# A minibinder against a bacterial putative acetyltransferase

The binder covered a mixed surface on its target, a bacterial putative acetyltransferase: a patch of aromatic side chains, a strand with backbone groups available for hydrogen bonding, and acidic residues on a helix and a loop.

Target sequence: MKFSKYNEFDRLEIEALFTRTFSDSEGEPEGKLIGHLVHKLMNGSKTDDIFGFIAAEQGQIVGCIFFTRLSFGSPIKAFMLSPVAIETDHQGKGIGQKLINIGIKRLRELGVEFIFTYGDPNYYSKVGFEHVAQEVAEAPFKLAHPEGWLGQSLDGGSLELPLGQACCVEAFNDPQYW

Starting binder, 76 residues: QELEKGFSVLLATLFAADPAAASASFQRLPLDFFRANPGSPRARAMLEAARRNLRRYAGDDPEKQEVLREVERELS

Modelled complex:
Amino acid sequence: MKFSKYNEFDRLEIEALFTRTFSDSEGEPEGKLIGHLVHKLMNGSKTDDIFGFIAAEQGQIVGCIFFTRLSFGSPIKAFMLSPVAIETDHQGKGIGQKLINIGIKRLRELGVEFIFTYGDPNYYSKVGFEHVAQEVAEAPFKLAHPEGWLGQSLDGGSLELPLGQACCVEAFNDPQYW
Amino acid sequence: QELEKGFSVLLATLFAADPAAASASFQRLPLDFFRANPGSPRARAMLEAARRNLRRYAGDDPEKQEVLREVERELS
Repeated sequence: MKFSKYNEFDRLEIEALFTRTFSDSEGEPEGKLIGHLVHKLMNGSKTDDIFGFIAAEQGQIVGCIFFTRLSFGSPIKAFMLSPVAIETDHQGKGIGQKLINIGIKRLRELGVEFIFTYGDPNYYSKVGFEHVAQEVAEAPFKLAHPEGWLGQSLDGGSLELPLGQACCVEAFNDPQYW
Repeated sequence: QELEKGFSVLLATLFAADPAAASASFQRLPLDFFRANPGSPRARAMLEAARRNLRRYAGDDPEKQEVLREVERELS
């Protein structure tokens, strides 16, 4: 298993991975929505606003995660972990956790202070995420399930200081994602 | 342009990473979405996927088995 930063020549394979994987786990309509989101992220985002990481086995991409910039109207460096996909036949083997930890290490080296995600605390607590109250860091849109709004500090700071409301990259700027 | 009640595409990211690690409460989200959006083909497709995941990964977890029982009932 090889872990690396994504490459622009892998874009079609990555879009197909997300489309296929989410179709398997959530149904074909969700697969199309996520495939389109990933297309917009890779083709429409500023270079410094998106970091992608891949897991490859025998030359085939079997996992991909993205970190995308969150802005709080201050010089705080923050990113959101989303979306995440592991090939269906490779799930349940800890590949996602390894990939996320590699991405976190890279973002820490780049001076990123906080990361967030919107997902299941049961899974993401295994990679250092904990619940964040909206009063501390408000999501870009109102959340149906605020218990899934998670975050962590990458530099030893505290998530108890109010950061305000996050603004997401344009690809995520649609209520249907939140 | 479909605005459907009570489901976030971003929450589904976990199911595509590790469905076996999903909590029973998050495995319930497709069921809640389906019940809130009667007649939605998207909600039904998601519930059918949830049924496959729960059948495969619920194991002996009593909370997940209860969710599976409810899902099976809605799709019967």

The binder's first helix lay at the centre of the interface. Its Leu10 sat among target Tyr118, Phe172, Tyr177 and Trp178, and its Ala16 met the target strand at Ile86. The second helix covered the target around Asp120 and His145, while the third rested near target Glu26, Pro29 and Glu30.

All structures and effects described here came from computational prediction, and none was measured. Each design was made by mutating the best binder so far, called the reference, and was compared with it.

## 1. p.Thr13Ser

Binder Thr13, in the first helix, rested against target Phe22. Changing it to serine left predicted affinity about the same, so the starting binder remained the reference. Ser13 hydrogen-bonded to the backbone of target Val84 instead, and binder Val9 reached target Leu33. These gains may have balanced the lost packing.

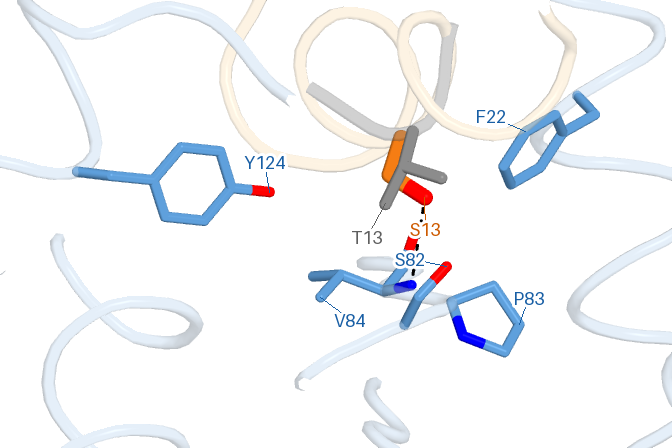
The p.Thr13Ser site, with the old side chain in gray, the new one in orange and target residues, including Phe22 and Val84, in blue. Throughout, dashed lines are the polar contacts of just the one model drawn; a bond that most other predictions lack is treated as absent in the text.

## 2. p.Ala21Leu

Ala21, in the loop after the binder's first helix, hydrogen-bonded through its backbone to target Asn122. The leucine design ranked about level with the reference and was set aside. Leu21 kept that bond and added contact with target Lys126, but leaning on a flexible lysine probably offered little.

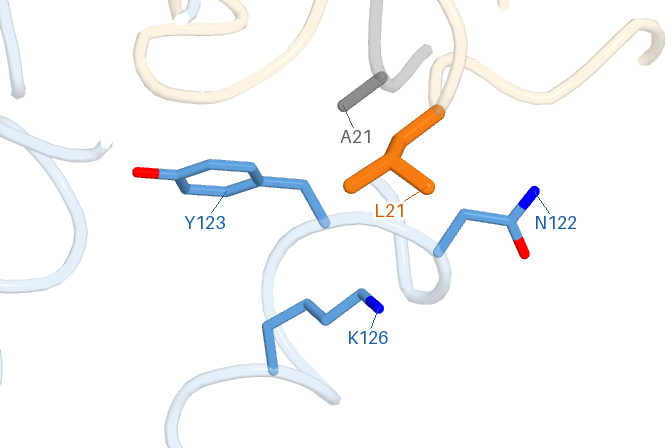
The p.Ala21Leu site beside target Asn122, Tyr123 and Lys126.

## 3. p.Ala16Gly, p.Ala22Leu and p.Phe26Asp

Binder Ala16 touched target Phe22 and made backbone hydrogen bonds to target Ile86 and Gln91. Binder Ala22, in the loop, grazed target Asp120, and second-helix Phe26 covered target Gly119, Asp120 and Pro121. Together the mutations were predicted to weaken binding greatly, and all were dropped.

The binder could no longer be placed reliably on the target. Replacing a ring with a negative charge beside target Asp120 was a plausible cause, as was loosening the helix with glycine, but the effects could not be separated.

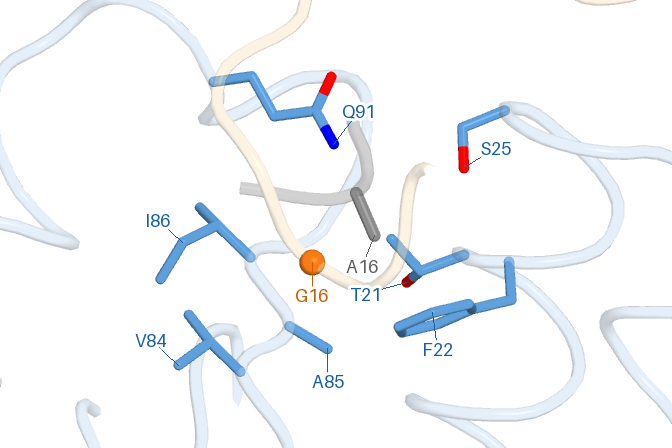
The p.Ala16Gly site near target Phe22, Ile86 and Gln91, with the variant laid onto the reference pose.

## 4. p.Glu2Arg

Glu2, near the binder's N terminus, had no lasting contact with the target. Reversing its charge made no appreciable difference to predicted affinity, and the reference stood. Arg2 found no steady partner either, suggesting that this position lay outside the interface.

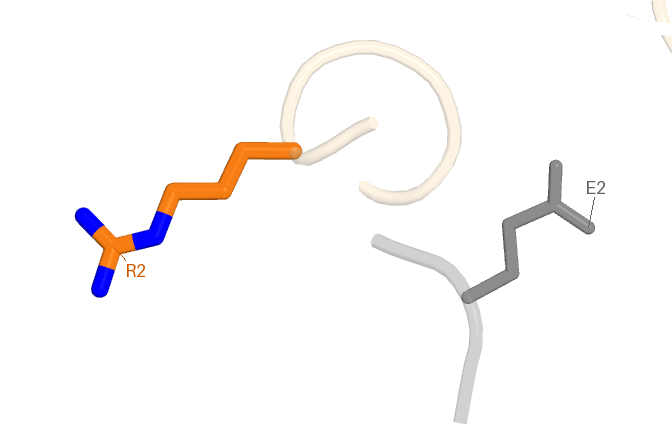
The p.Glu2Arg site, with the old binder laid onto the new pose and no target residue close enough to draw.

## 5. p.Leu10Trp, p.Phe15Lys and p.Ala49Tyr

Binder Leu10 filled the aromatic patch, while Phe15 and Ala49, in the binder's first and third helices, both lay against target Glu26. This design was expected to be a far weaker binder and was discarded.

Trp10 kept only target Tyr118, Lys15 had no steady contact, and Tyr49 met target Ser25 and hydrogen-bonded to Gln91. The binder also lost packing against target Pro29 and His145. Tryptophan may have been too bulky for the patch, although no mutation here was tested alone.

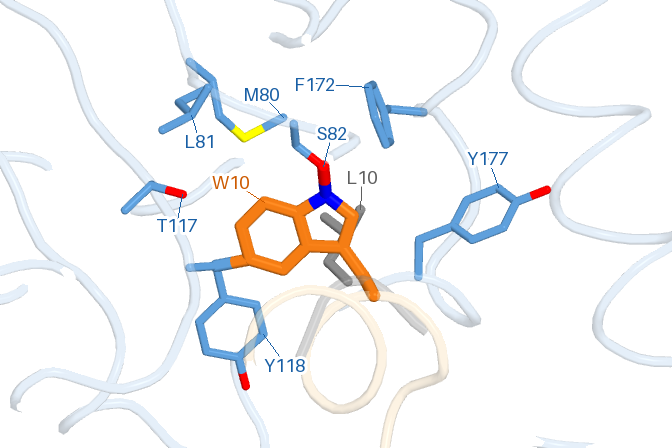
The p.Leu10Trp site among target Tyr118, Phe172 and Tyr177.

## 6. p.Leu14Lys

Leu14, in the binder's first helix, leaned on target Asp120. With lysine there, the design ranked about the same and was not kept. Lys14 still touched that aspartate, and binder Phe26 gained contact with target Glu147. No salt bridge appeared, so the lysine's hydrocarbon stem probably just stood in for leucine.

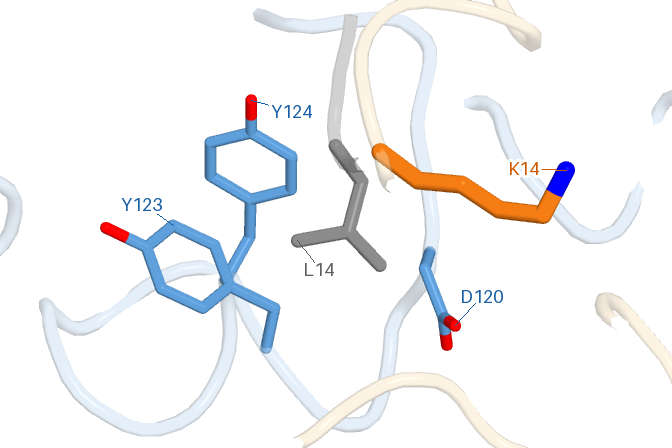
The p.Leu14Lys site with target Asp120, Tyr123 and Tyr124.

## 7. p.Leu14Val

The same binder leucine, lying against target Asp120, was shortened to valine. Predicted affinity increased, and this design became the reference.

Val14 touched target Tyr123 as well as Asp120. Along the helix, binder Val9 gained target Phe22 and Leu33, and binder Ala17 gained target Val84. The compact side chain may have let the whole helix settle more closely than leucine or lysine allowed.

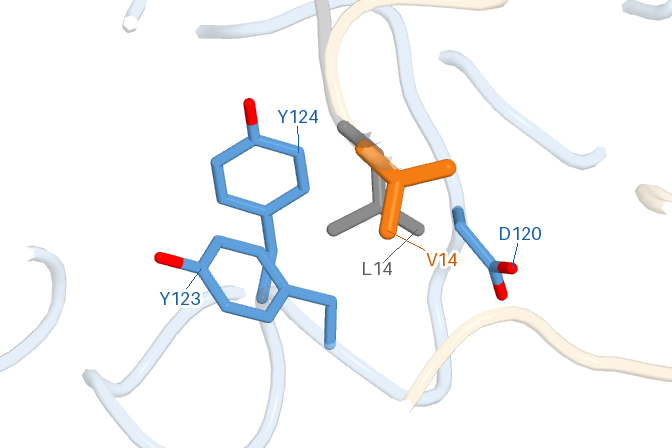
The p.Leu14Val site with target Asp120, Tyr123 and Tyr124.

## 8. p.Phe26His

Binder Phe26 lay across target Gly119, Asp120 and Pro121. The histidine design was predicted to bind more weakly, so phenylalanine stayed. His26 retained only target Asp120, and the first helix lost some packing against target Phe22 and Val84. A smaller, more polar ring probably covered the glycine and proline less well.

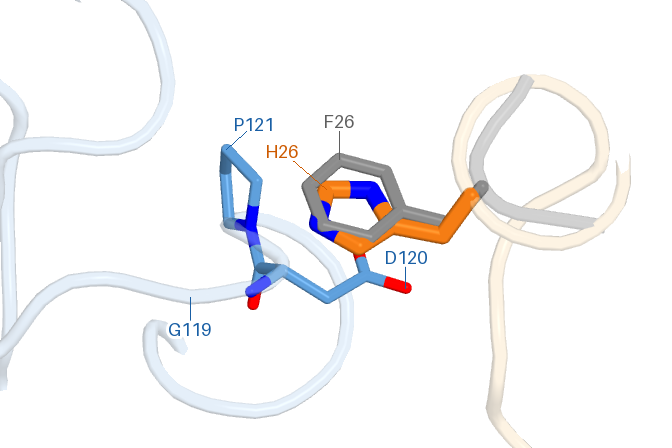
The p.Phe26His site beside target Gly119, Asp120 and Pro121.

## 9. p.Leu11His

Leu11, in the binder's first helix, nestled against target Tyr118, Gly119 and His145. Histidine ranked worse and was not carried forward. His11 made no steady contact, and binder Ala17 lost target Val84. Gains elsewhere, including binder Leu3 against target Pro175, apparently could not replace the leucine's hydrophobic packing.

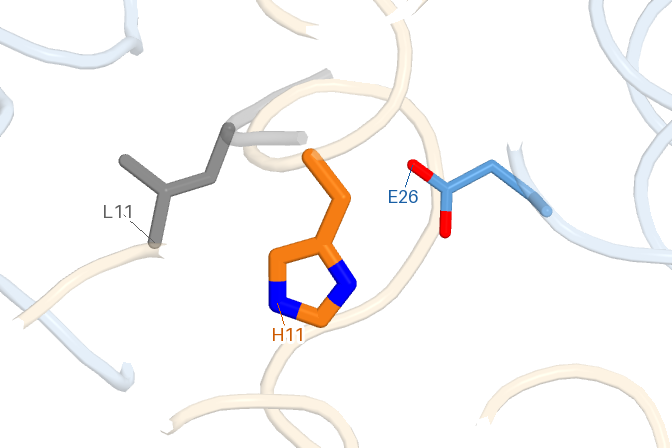
The p.Leu11His site with target Glu26, the old binder laid onto the new pose.

## 10. p.Val9Pro, p.Thr13Ser and p.Ala20Arg

In the reference, Val9 began the binder's first helix and touched target Phe22, Leu33, Ile34 and Tyr177. Binder Thr13 now rested on target Val84, and binder Ala20, in the loop, had no steady partner. The combination was predicted to strengthen binding, and all three mutations entered the reference.

Pro9 kept target Leu33 and Tyr177, Ser13 added a hydrogen bond to the backbone of target Val84, and Arg20 only brushed target Gln91 and Gly92. Binder Leu10, Ala12 and Ala21 gained target Tyr118, Phe22 and Tyr123, respectively. Proline often suits the start of a helix and may have steadied it, but no single mutation could be credited. Serine alone had been neutral in the starting binder.

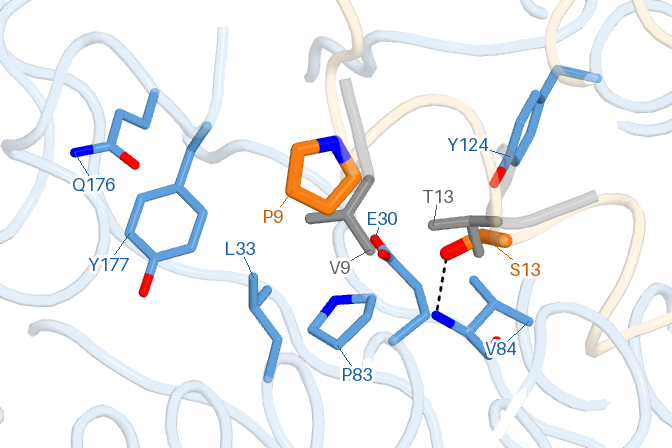
The p.Val9Pro and p.Thr13Ser sites with target Leu33, Val84 and Tyr177.

## 11. p.Phe7Tyr

Phe7, in the binder's N-terminal loop, made only glancing contact with target Glu30 and Gln176. Predicted affinity was essentially unchanged by tyrosine, and the reference was retained. Tyr7 hydrogen-bonded to target Glu26, a bond that may have done little more than replace bonds to water.

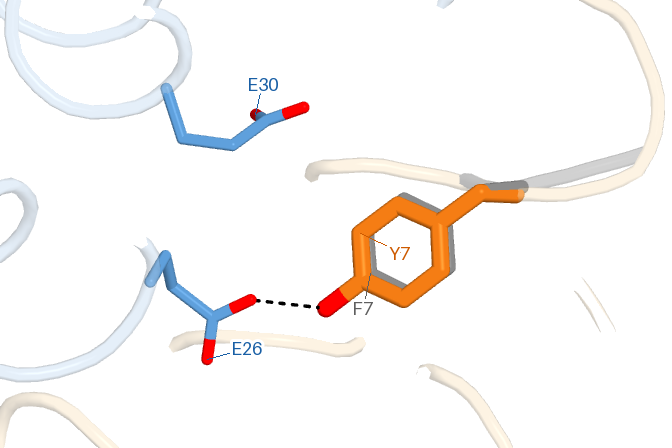
The p.Phe7Tyr site near target Glu26 and Glu30.

## 12. p.Ala17Thr

Ala17, at the end of the binder's first helix, fitted against target Val84 and Tyr123. Predicted affinity decreased with threonine, which was dropped. Thr17 touched target Val84, Ala85 and Ile86 but left Tyr123, and binder Ser13 lost both its hydrogen bond and its packing with target Val84. The branched side chain probably nudged the helix out of position.

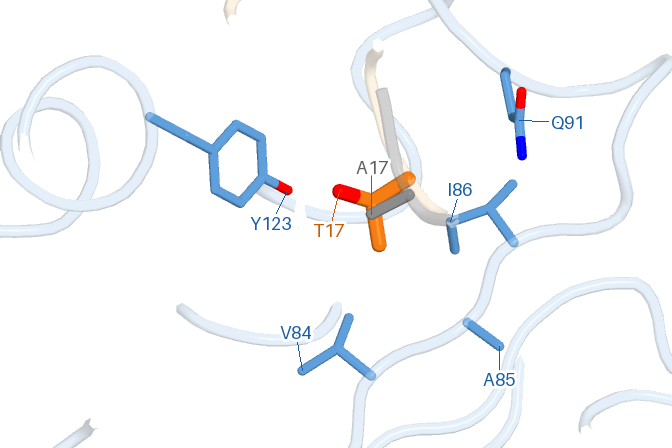
The p.Ala17Thr site with target Val84, Ala85, Ile86 and Tyr123.

## 13. p.Leu10Ala

Binder Leu10 was surrounded by target Tyr118, Phe172, Tyr177 and Trp178. The alanine design was expected to be a weaker binder, and leucine was kept.

Ala10 lay instead against target Phe22, Glu26, Glu30 and Ile34. Binder Phe7 moved onto target Tyr118, Ala144 and His145, while binder Ser8 and Pro9 lost contacts with the aromatic patch. The rearrangement suggested that leucine had anchored this whole segment.

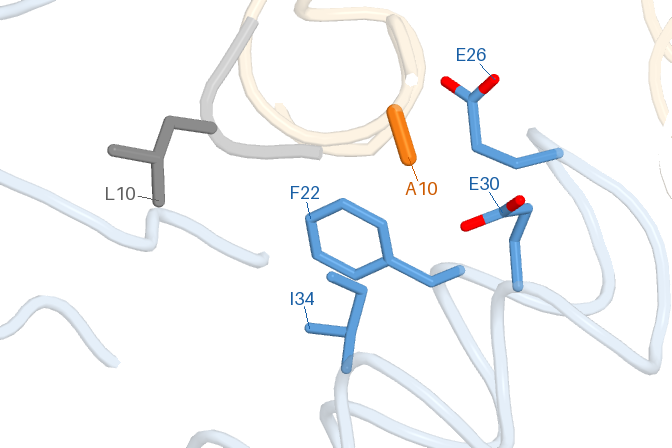
The p.Leu10Ala site with target Phe22, Glu26, Glu30 and Ile34, the old binder laid onto the new pose.

## 14. p.Ala12Gly

Ala12, in the binder's first helix, sat against target Phe22 and Glu26. Without its methyl group, the design was predicted to bind more tightly and became the reference.

Gly12 only skimmed those residues. Binder Leu10 gained a backbone-to-backbone hydrogen bond with target Tyr177, and binder Ser8 switched its hydrogen bond from the backbone of target Tyr177 to that of Trp178. Glycine usually costs helix stability, but here the extra room may have allowed a better fit.

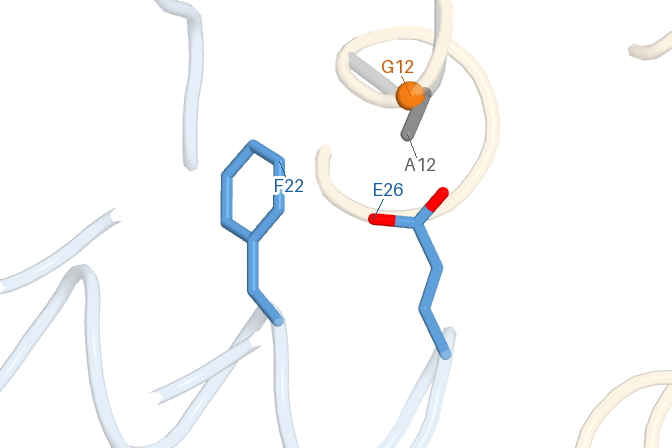
The p.Ala12Gly site beside target Phe22 and Glu26.

## 15. p.Ala16Gln

Binder Ala16 touched target Phe22, with its backbone bonded to target Ile86 and Gln91. The glutamine design ranked far worse and was discarded.

Gln16 made hydrogen bonds to target Thr21, Ser25, Ile86 and Gln91, and binder Asp18 formed a salt bridge with target Lys126. However, binder Leu3, Ser8 and Leu10 lost their hydrogen bonds to target Gln176, Trp178 and Tyr177, respectively. A long side chain in this tight space may have levered the far end of the helix out of place.

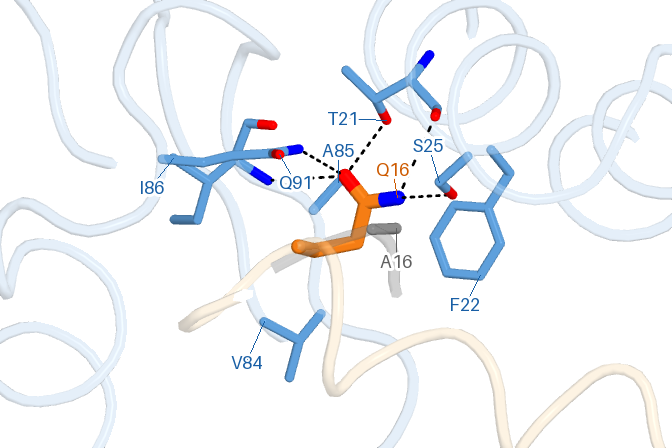
The p.Ala16Gln site among target Thr21, Phe22, Ser25, Ile86 and Gln91.

## 16. p.Ala21Leu

By now binder Ala21 touched target Tyr123 in addition to its backbone bond with target Asn122. Leucine again left predicted affinity about where it was and was not adopted. Leu21 preserved both contacts and reached target Lys126, which seemed to add as little as it had before.

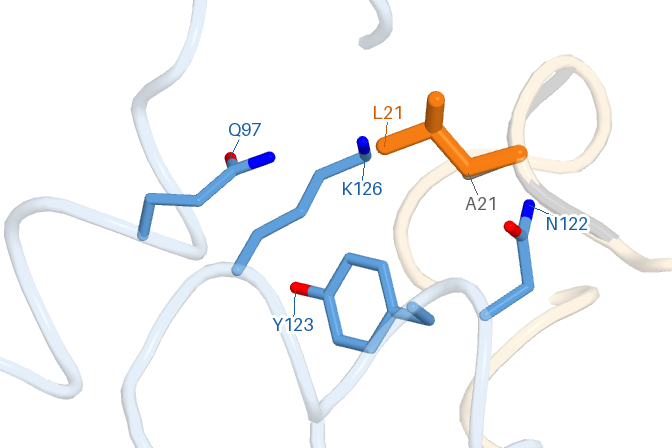
The p.Ala21Leu site near target Gln97, Asn122, Tyr123 and Lys126.

## The best design

Design 14 was the best overall and ranked far better than the starting binder, with a confidently predicted interface. It carried p.Val9Pro, p.Ala12Gly, p.Thr13Ser, p.Leu14Val and p.Ala20Arg.

Final sequence: QELEKGFSPLLGSVFAADPRAASASFQRLPLDFFRANPGSPRARAMLEAARRNLRRYAGDDPEKQEVLREVERELS

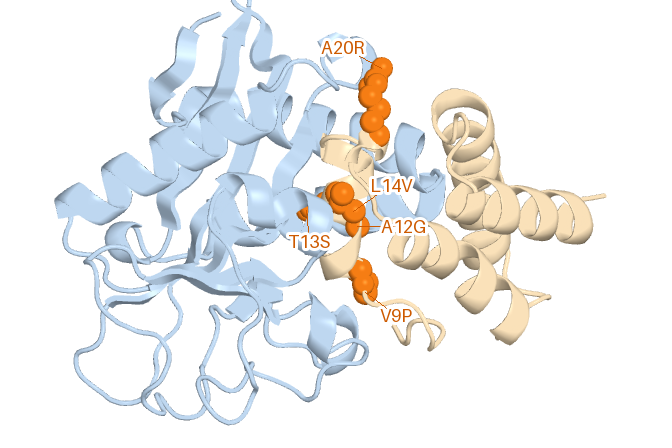
The whole final complex, with the target in pale blue, the binder in pale orange and side chains that differ from the start as orange spheres.

## What the predictions favored

The predictions favored hydrophobic anchors on the binder: Leu10 in the target's aromatic patch, Leu11 against target Tyr118 and His145, and Phe26 across target Gly119 to Pro121. Alanine at position 10, or histidine at 11 or 26, lowered predicted affinity.

Around those anchors, they favored small side chains on the binder's first helix: glycine at 12, valine at 14, and alanine at 16 and 17. These probably let the helix approach closely enough to hydrogen-bond with the target's backbone. Binder Pro9, Ser13 and Arg20 were supported only as a set.

The changes to avoid were shrinking the anchors, making them polar and enlarging binder positions 16 or 17, even when the larger residue made new contacts. Extra peripheral contacts from binder positions 7 and 21, and positive charges at 2 and 14, brought no predicted benefit.